# Side-chain replacements in a minibinder against a DSBA-like thioredoxin domain

The starting design was an 80-residue helical minibinder that laid its first two helices against the target, a DSBA-like thioredoxin domain-containing protein from Alphaproteobacteria. Every structure and outcome described here was computed, and none was measured.

Target sequence: MPRFTYLYDTYCGWCYAGAPVISALVEAGAEVEMHHRWLFAPEHAQTMGSGLGRMIEQHDARAEQLSGQPFSETYRENILRAPEERLESTLTAQAAALVHDQGAKVEMALARRLQKARWEEGRSAQDAAYIEQILSDEFDTSTALSDASDAARAMAQETERLMHQYGLSGVPVLIMERDETLYNIALSDYYNRPEEITTLLR

Starting design: MNEEFYEVILEFFEESDDGEHHSFVLAIYAQPSIEKKIEKLKKKLKSLKSDDSEDDADNNKFIIEIIEKLIEVLEKELKQ

A model of the two together, with the target as the first chain:
Amino acid sequence: MPRFTYLYDTYCGWCYAGAPVISALVEAGAEVEMHHRWLFAPEHAQTMGSGLGRMIEQHDARAEQLSGQPFSETYRENILRAPEERLESTLTAQAAALVHDQGAKVEMALARRLQKARWEEGRSAQDAAYIEQILSDEFDTSTALSDASDAARAMAQETERLMHQYGLSGVPVLIMERDETLYNIALSDYYNRPEEITTLLR
Amino acid sequence: MNEEFYEVILEFFEESDDGEHHSFVLAIYAQPSIEKKIEKLKKKLKSLKSDDSEDDADNNKFIIEIIEKLIEVLEKELKQ
């Protein structure tokens, strides 16, 4: 039985592109260790108005083409073209920490729901109240995101140590361990056929 | 932001399908410090050159070329 390690950031566009692939793997019952990376740290986060929104729009074009995931006009209007919107992952790292012990099915479902909020609903990365409503209504979690700050930092530090240990510097990454050998799985092979990832379980 | 730096990144985004490489390059763009950008680029370059496998050779060759060009552009800007 292979074991999987998934390194991701909920607000990474290529993580959104690959999300159906990871969902198929998790729903097939694969053992997946989820590691939320804090790819977009908050301390000097740039705003979309700095030119970042235009750069992200170029970055997104290939991911949209290959994955078929909806990068909605609402997302473009409310996020990429909102000059004061910042790209940061603080709230999603906190949300992931709150559900992490419930296992990969729950954590992946949360990641996909927050990605829908961003790429389909155009919700700000700083909208803590909306994310808390999702957690309460759909994930039976009433804990405030700010109460998860220490846990989220600890998870981010552990993820960074793991990435350094394996020489990794980006997300998404899916690592399969089979017979004591590690394989870096090319998620791009599965974007338009996500169910085919389950052949790895054989 | 240096116009040459911007154009190298756009070329990369148009020609690569590797999501991990895309997210790395975007994170480099988002990093506000030129010195920190250079530090992270050099670290990635060292890792890529030491782990080059036959199966990944062409894909790694492209990102290595891009990283080398980004470092060159940033170091030139830093000296000015």
């Amino acid at each position: 039985m292979p074991r999987f390690t998934y390194l991701y950031d909920t607000y990474c566009g290529w993580c959104y592109a690959g999300a159906p692939v990871i969902s198929a793997l998790v729903e097939a019952g694969a053992e997946v260790e989820m590691h939320h990376r804090w790819l977009f740290a908050p301390e000097h986060a740039q705003t979309m108005g700095s030119g970042l929104g235009r750069m992200i729009e170029q970055h997104d074009a290939r991911a949209e083409q290959l994955s078929g995931q909806p990068f909605s006009e609402t997302y473009r209007e409310n996020i990429l073209r909102a000059p004061e919107e910042r790209l940061e992952s603080t709230l999603t790292a906190q949300a992931a920490a709150l559900v992490h012990d419930q296992g990969a099915k729950v954590e992946m479902a949360l990641a996909r729901r927050l990605q829908k909020a961003r790429w389909e609903e155009g919700r700000s990365a700083q909208d803590a109240a909306y994310i808390e409503q999702i957690l309460s209504d759909e994930f039976d979690t009433s804990t405030a995101l700010s109460d998860a700050s220490d846990a989220a930092r600890a998870m981010a530090q552990e993820t960074e140590r793991l990435m350094h240990q394996y020489g990794l510097s980006g997300v998404p990454v899916l690592i399969m361990e089979r017979d004591e050998t590690l394989y870096n799985i090319a998620l791009s092979d599965y974007y338009n056929r996500p169910e085919e990832i389950t052949t790895l379980l054989r | 932001m240096n116009e040459e730096f911007y154009e190298v990144i756009l070329e990369f985004f148009e020609e690569s399908d590797d999501g991990e490489h895309h997210s790395f390059v975007l994170a480099i763009y988002a990093q506000p410090s030129i010195e920190k950008k250079i530090e992270k680029l050099k670290k990635k370059l060292k890792s890529l050159k030491s782990d080059d496998s036959e199966d990944d050779a062409d894909n790694n060759k492209f990102i290595i070329e891009i990283i080398e060009k980004l470092i060159e552009v940033l170091e030139k800007e830093l000296k000015q």

In the binder's first helix, Tyr6, Ile9, Leu10 and Phe13 gathered around target Met55. The second helix ran from Glu20 and Ser23, beside the target's Ser169–Pro172 loop, to Tyr29 and Ala30, near target Gln46. Lys44 in the third helix also reached that loop.

## 1. A27E+Y29L

In the second helix, Ala27 grazed target Leu39, while Tyr29 rested on target Leu52 and Met55. All told, the candidate was predicted to bind more weakly than the starting design, which remained the incumbent. Glu27 formed a salt bridge with target Arg37 and Leu29 kept the tyrosine's partners, but binder Ala30 lost its hydrogen bond to target Gln46. Neither replacement could be blamed alone.

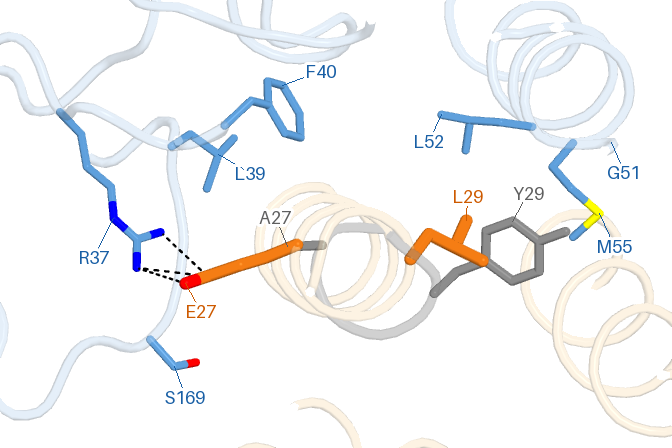
A27E+Y29L near target Arg37, Leu39, Leu52 and Met55, with old side chains gray, new ones orange and target residues blue. Dashes in these pictures mark polar contacts in a single prediction; the text goes by what most predictions agree on, which may be fewer bonds.

## 2. F13K+E14D

In the first helix, Phe13 lay against target Met55, Gln58 and His59, and Glu14 brushed target Arg62. Assessed for binding, the candidate was predicted to hold far less strongly than the incumbent. No reliable bound arrangement emerged, possibly because a charged lysine suited the aromatic ring's site poorly.

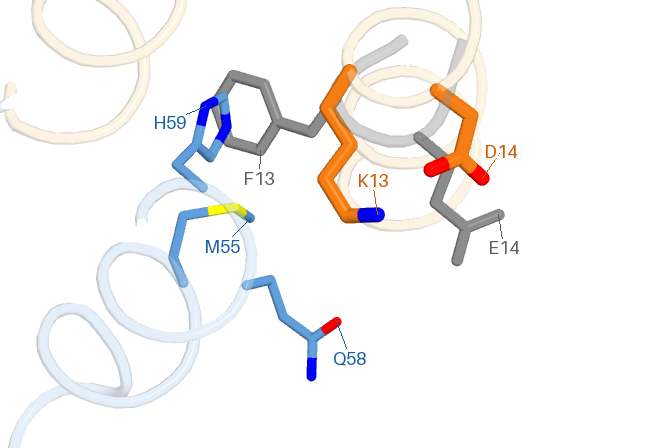
F13K+E14D with target Met55, Gln58 and His59.

## 3. F24L

Phe24, in the second helix, leaned on target Ser169. With leucine there, predicted affinity was lower than the incumbent's. Leu24 scarcely reached the serine, and binder Lys44 lost its hydrogen bond to it, suggesting that the larger ring supported this edge of the interface.

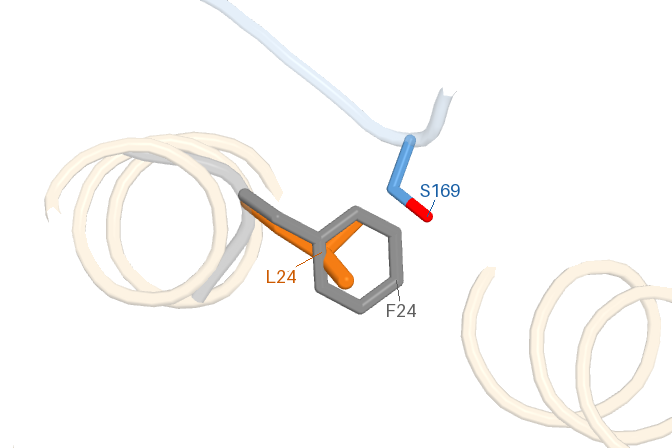
F24L beside target Ser169.

## 4. F13M+S23F

Binder Phe13 contacted the target helix bearing Met55, and Ser23 hydrogen-bonded to the backbone of target Val171. When both replacements were introduced, predicted binding was greatly weakened. The binder could not be placed with confidence. Phenylalanine lacks serine's hydroxyl and may have crowded the target loop, although F13M could also have contributed.

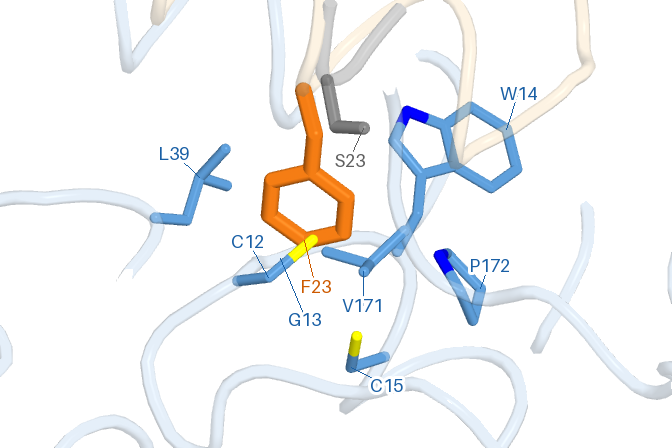
S23F, laid onto the earlier design's pose, near target Cys12, Trp14, Val171 and Pro172.

## 5. A30L

Ala30, at the end of the second helix, hydrogen-bonded through its backbone to target Gln46. Swapped into the incumbent, leucine boosted predicted binding, and A30L was carried forward.

Leu30 nestled against target Phe40, Gln46 and Leu52, and binder Leu26 also gained contact with that phenylalanine. The larger nonpolar side chain probably covered a hydrophobic patch that alanine could not reach, outweighing the loss of backbone hydrogen bonding to target Gln46.

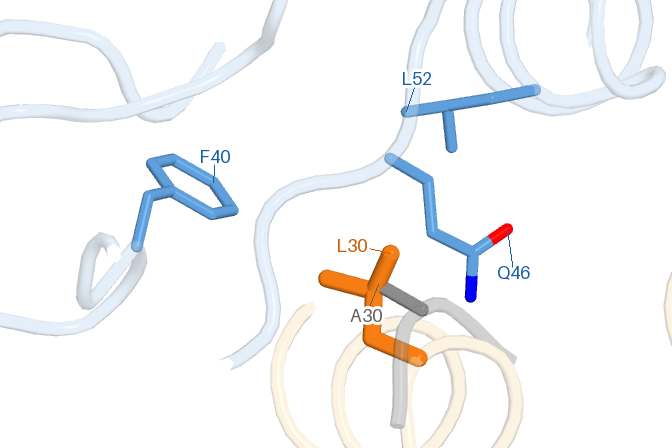
A30L among target Phe40, Gln46 and Leu52.

## 6. E20D+L26I

In the new incumbent, Glu20 hydrogen-bonded to the backbone of target Ser169 and touched target Gly170 and Val173, while Leu26 met target Phe40 and His59. The candidate was expected to bind far more loosely.

The shorter Asp20 bonded to the backbone of target Gly170 instead and no longer reached Val173. Ile26 kept only target His59. Reduced reach and altered branching may both have loosened the fit.

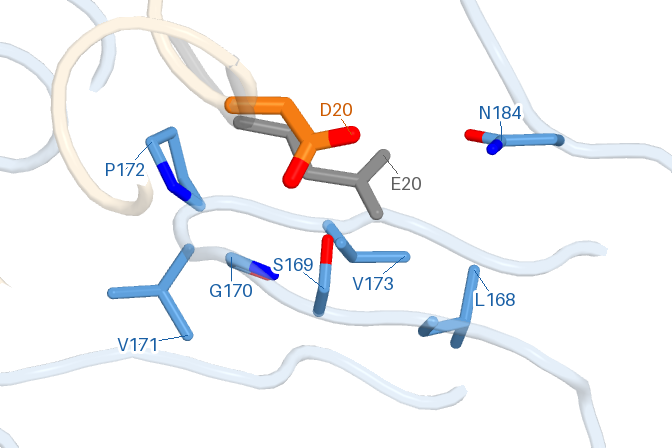
E20D beside target Ser169, Gly170 and Val173.

## 7. F13M+E20N

Binder Phe13 spanned target Met55, Gln58 and His59, while Glu20 lay along the target's Ser169 loop. Overall, the candidate was predicted to bind much more weakly. Met13 lost target Gln58, and Asn20 bonded to the backbone of target Pro172 while giving up Ser169 and Val173. Thinner packing at either site could have been responsible.

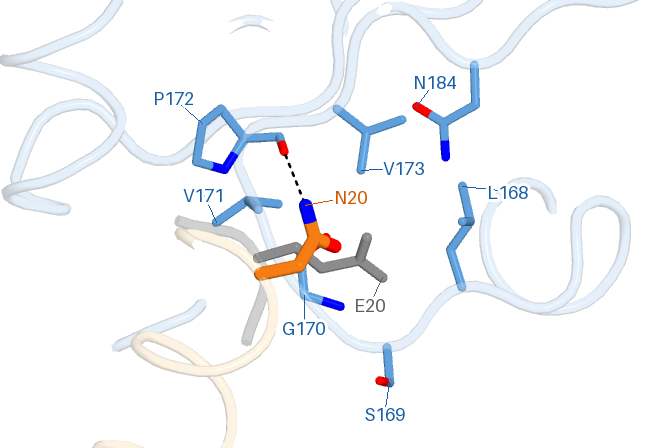
E20N beside target Gly170, Pro172 and Val173.

## 8. G19P

Gly19, near the start of the second helix, lightly touched target Trp14, Val171 and Pro172. With proline there, modelled binding was far less strong than the incumbent's. Pro19 pressed on the tryptophan, but neighboring binder Glu20 lost its hydrogen bond and packing. The rigid ring probably displaced this end of the helix, and contacts gained elsewhere did not compensate.

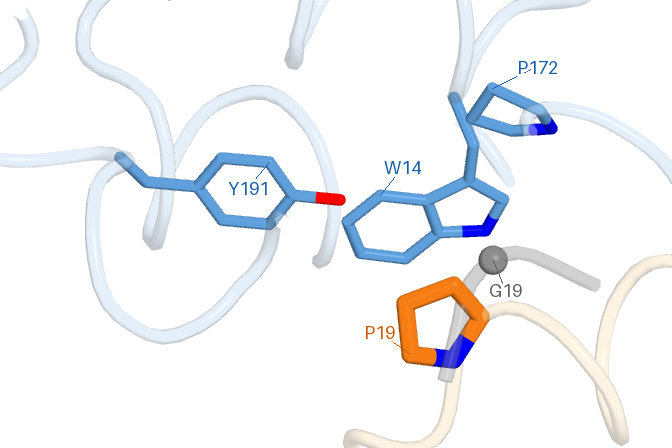
G19P near target Trp14, Pro172 and Tyr191.

## 9. G19I

This candidate put isoleucine at the same binder glycine, next to target Trp14. Its predicted affinity was far lower than the incumbent's, and it yielded no dependable complex. Together with the proline result, this suggested little room for a side chain.

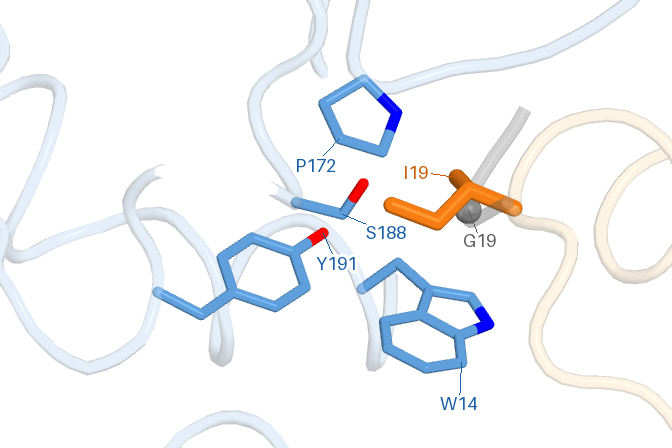
G19I near target Trp14, Pro172, Ser188 and Tyr191.

## 10. D17V+E20L

Asp17, in a binder loop, formed a salt bridge with target Arg62 and touched target Leu66, while Glu20 bonded to target Ser169. When the pair of replacements entered the incumbent, computed binding fell sharply. Val17 still touched both partners and Leu20 met target Gly170 and Val171, but nonpolar contact apparently could not substitute for the lost polar interactions.

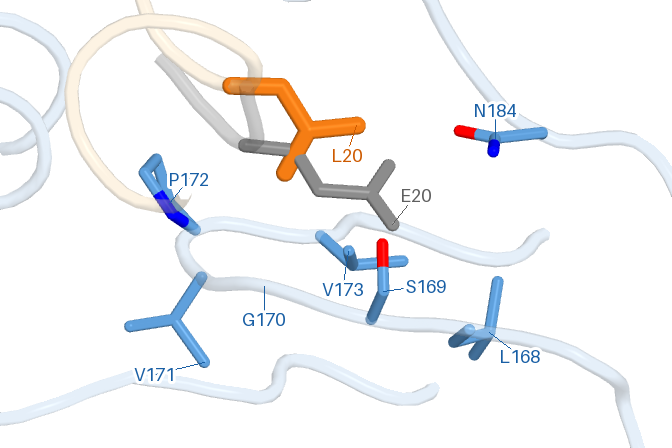
E20L beside target Ser169, Gly170 and Val171.

## 11. E20H

Here binder Glu20, which touched target Ser169, Gly170 and Val173, was replaced alone. Swapping in histidine impaired predicted binding. His20 retained only target Gly170, perhaps because a stiff ring could not follow the loop as a flexible chain could.

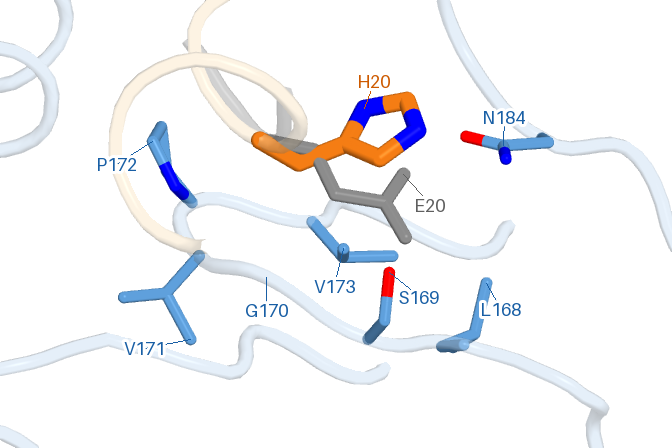
E20H beside target Ser169, Gly170 and Val173.

## 12. S23N+L26A

Binder Ser23 bonded to target Val171, and Leu26 lay against target Phe40 and His59. The candidate was expected to be a much looser binder than the incumbent, and its placement was uncertain. Asparagine may have been too large for the serine's site, or alanine too small for the leucine's.

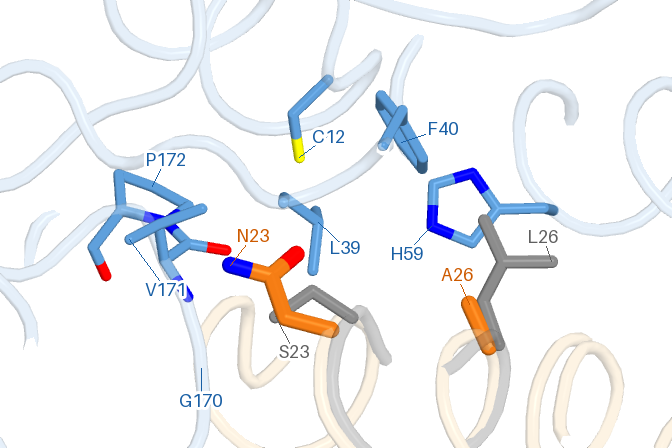
S23N+L26A, laid onto the earlier design's pose, near target Phe40, His59 and Val171.

## 13. Y29D

Binder Tyr29 covered target Leu52 and Met55. All told, the aspartate candidate was predicted to bind far more weakly. No trustworthy complex formed, plausibly because a short, charged side chain was a poor partner for two hydrophobic residues.

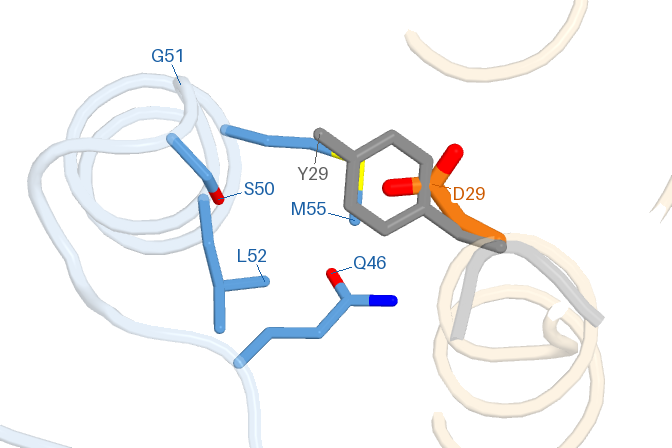
Y29D near target Gln46, Leu52 and Met55.

## 14. E20A+L26P

Binder Glu20 engaged the target's Ser169 loop, and Leu26 met target Phe40 and His59. Modelled binding for this candidate was much less strong than the incumbent's, with no well-defined pose. Alanine removed a hydrogen-bonding side chain, and proline may have disrupted the second helix.

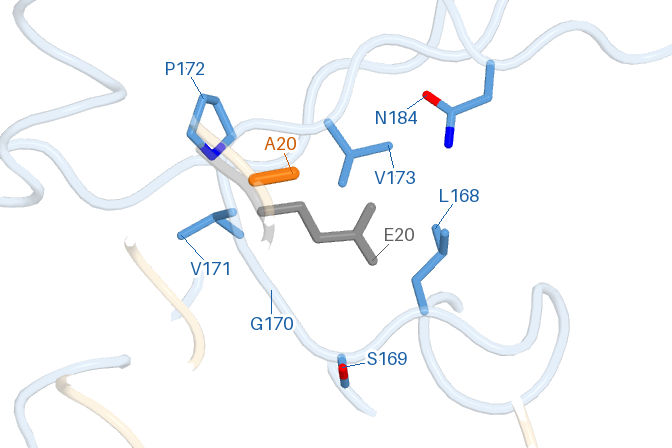
E20A beside target Ser169, Gly170 and Val173.

## 15. L26M+P32V

Binder Leu26 contacted target Phe40 and His59, while Pro32, in the following loop, skimmed target His44. Predicted affinity was far below the incumbent's. Met26 traded target Phe40 for Met55, and Val32 made no lasting contact. Leucine's shape or proline's stiffening of the loop may have mattered, but the contacts did not explain so large a drop.

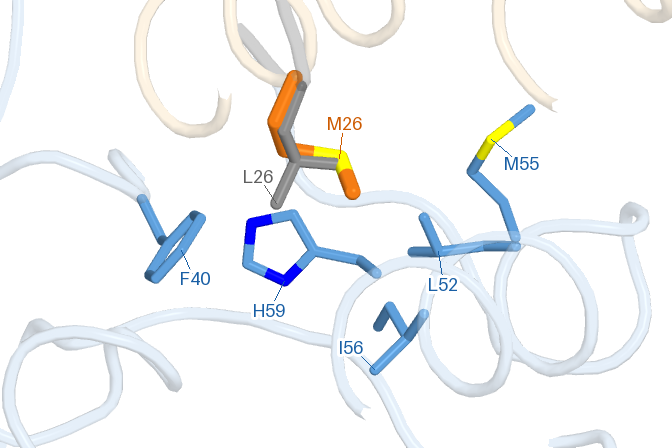
L26M among target Phe40, Met55 and His59.

## 16. E20Q+V25L

Binder Glu20 bonded to the backbone of target Ser169, whereas Val25, in the same helix, had no consistent target partner. When these replacements were introduced, predicted binding improved, and both were carried forward.

Gln20 touched target Gly170 and bonded to the backbone of target Pro172. Leu25 remained out of steady contact, and binder Leu26 lost target His59. Glutamine keeps glutamate's length while adding a hydrogen-bond donor, which may have suited the loop. However, Asn20 had made the same contacts in candidate 7, and leucine favors helices more than valine does, so either replacement could have supplied the gain.

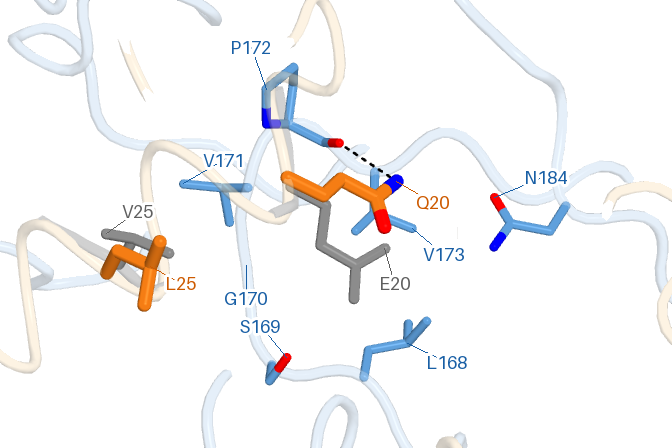
E20Q+V25L with target Ser169, Gly170 and Pro172.

## 17. G19P+Q31N

In the updated incumbent, Gly19 grazed target Trp14 and Val171, and loop residue Gln31 brushed target His44. Swapped in together, the replacements severely impaired predicted binding. Pro19 again rested on the tryptophan, while Asn31 had no stable partner. Proline was the likelier cause, given its effect alone in candidate 8.

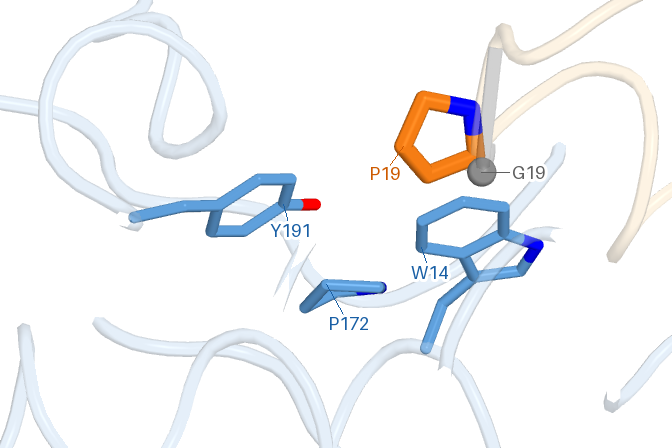
G19P with target Trp14, Pro172 and Tyr191.

## What the predictions favored

The best design was candidate 16, carrying E20Q+V25L+A30L. It was predicted to bind far better than the starting design, with a confidently modelled interface.

Final design: MNEEFYEVILEFFEESDDGQHHSFLLAIYLQPSIEKKIEKLKKKLKSLKSDDSEDDADNNKFIIEIIEKLIEVLEKELKQ

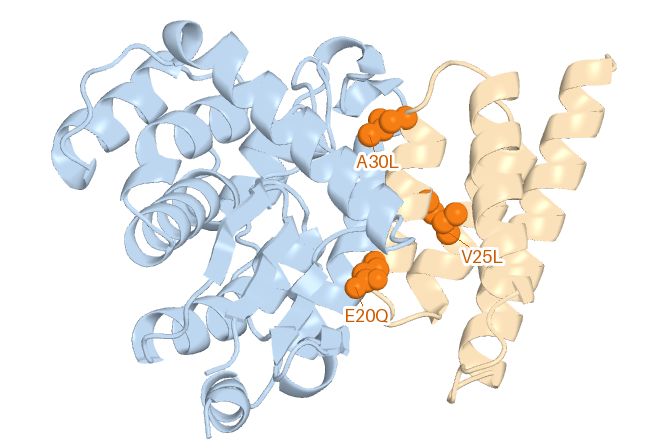
The final complex, with the target pale blue, the binder pale orange and the side chains from E20Q+V25L+A30L as orange spheres.

The predictions favored broad hydrophobic coverage of target Phe40, Leu52 and Met55. On the binder, this came from aromatic residues at positions 6, 13 and 29, isoleucine at 9, and leucines at 10, 26 and 30. Only A30L was shown to improve predicted binding on its own.

Along the target's Ser169–Pro172 loop, they favored a closely fitted, mostly polar binder surface: glycine at 19, a long, flexible hydrogen-bonding side chain at 20 and a small hydroxyl at 23, flanked by Phe24 and Lys44. Binder Asp17 kept its salt bridge to target Arg62, and His22, never varied, kept its hydrogen bond to target Trp14.

The predictions argued against proline or bulk at binder position 19, histidine at 20, leucine at 24 and aspartate at 29. Replacing binder Phe13, Asp17, Ser23 or Leu26 was also disfavored, although that evidence came only from paired replacements.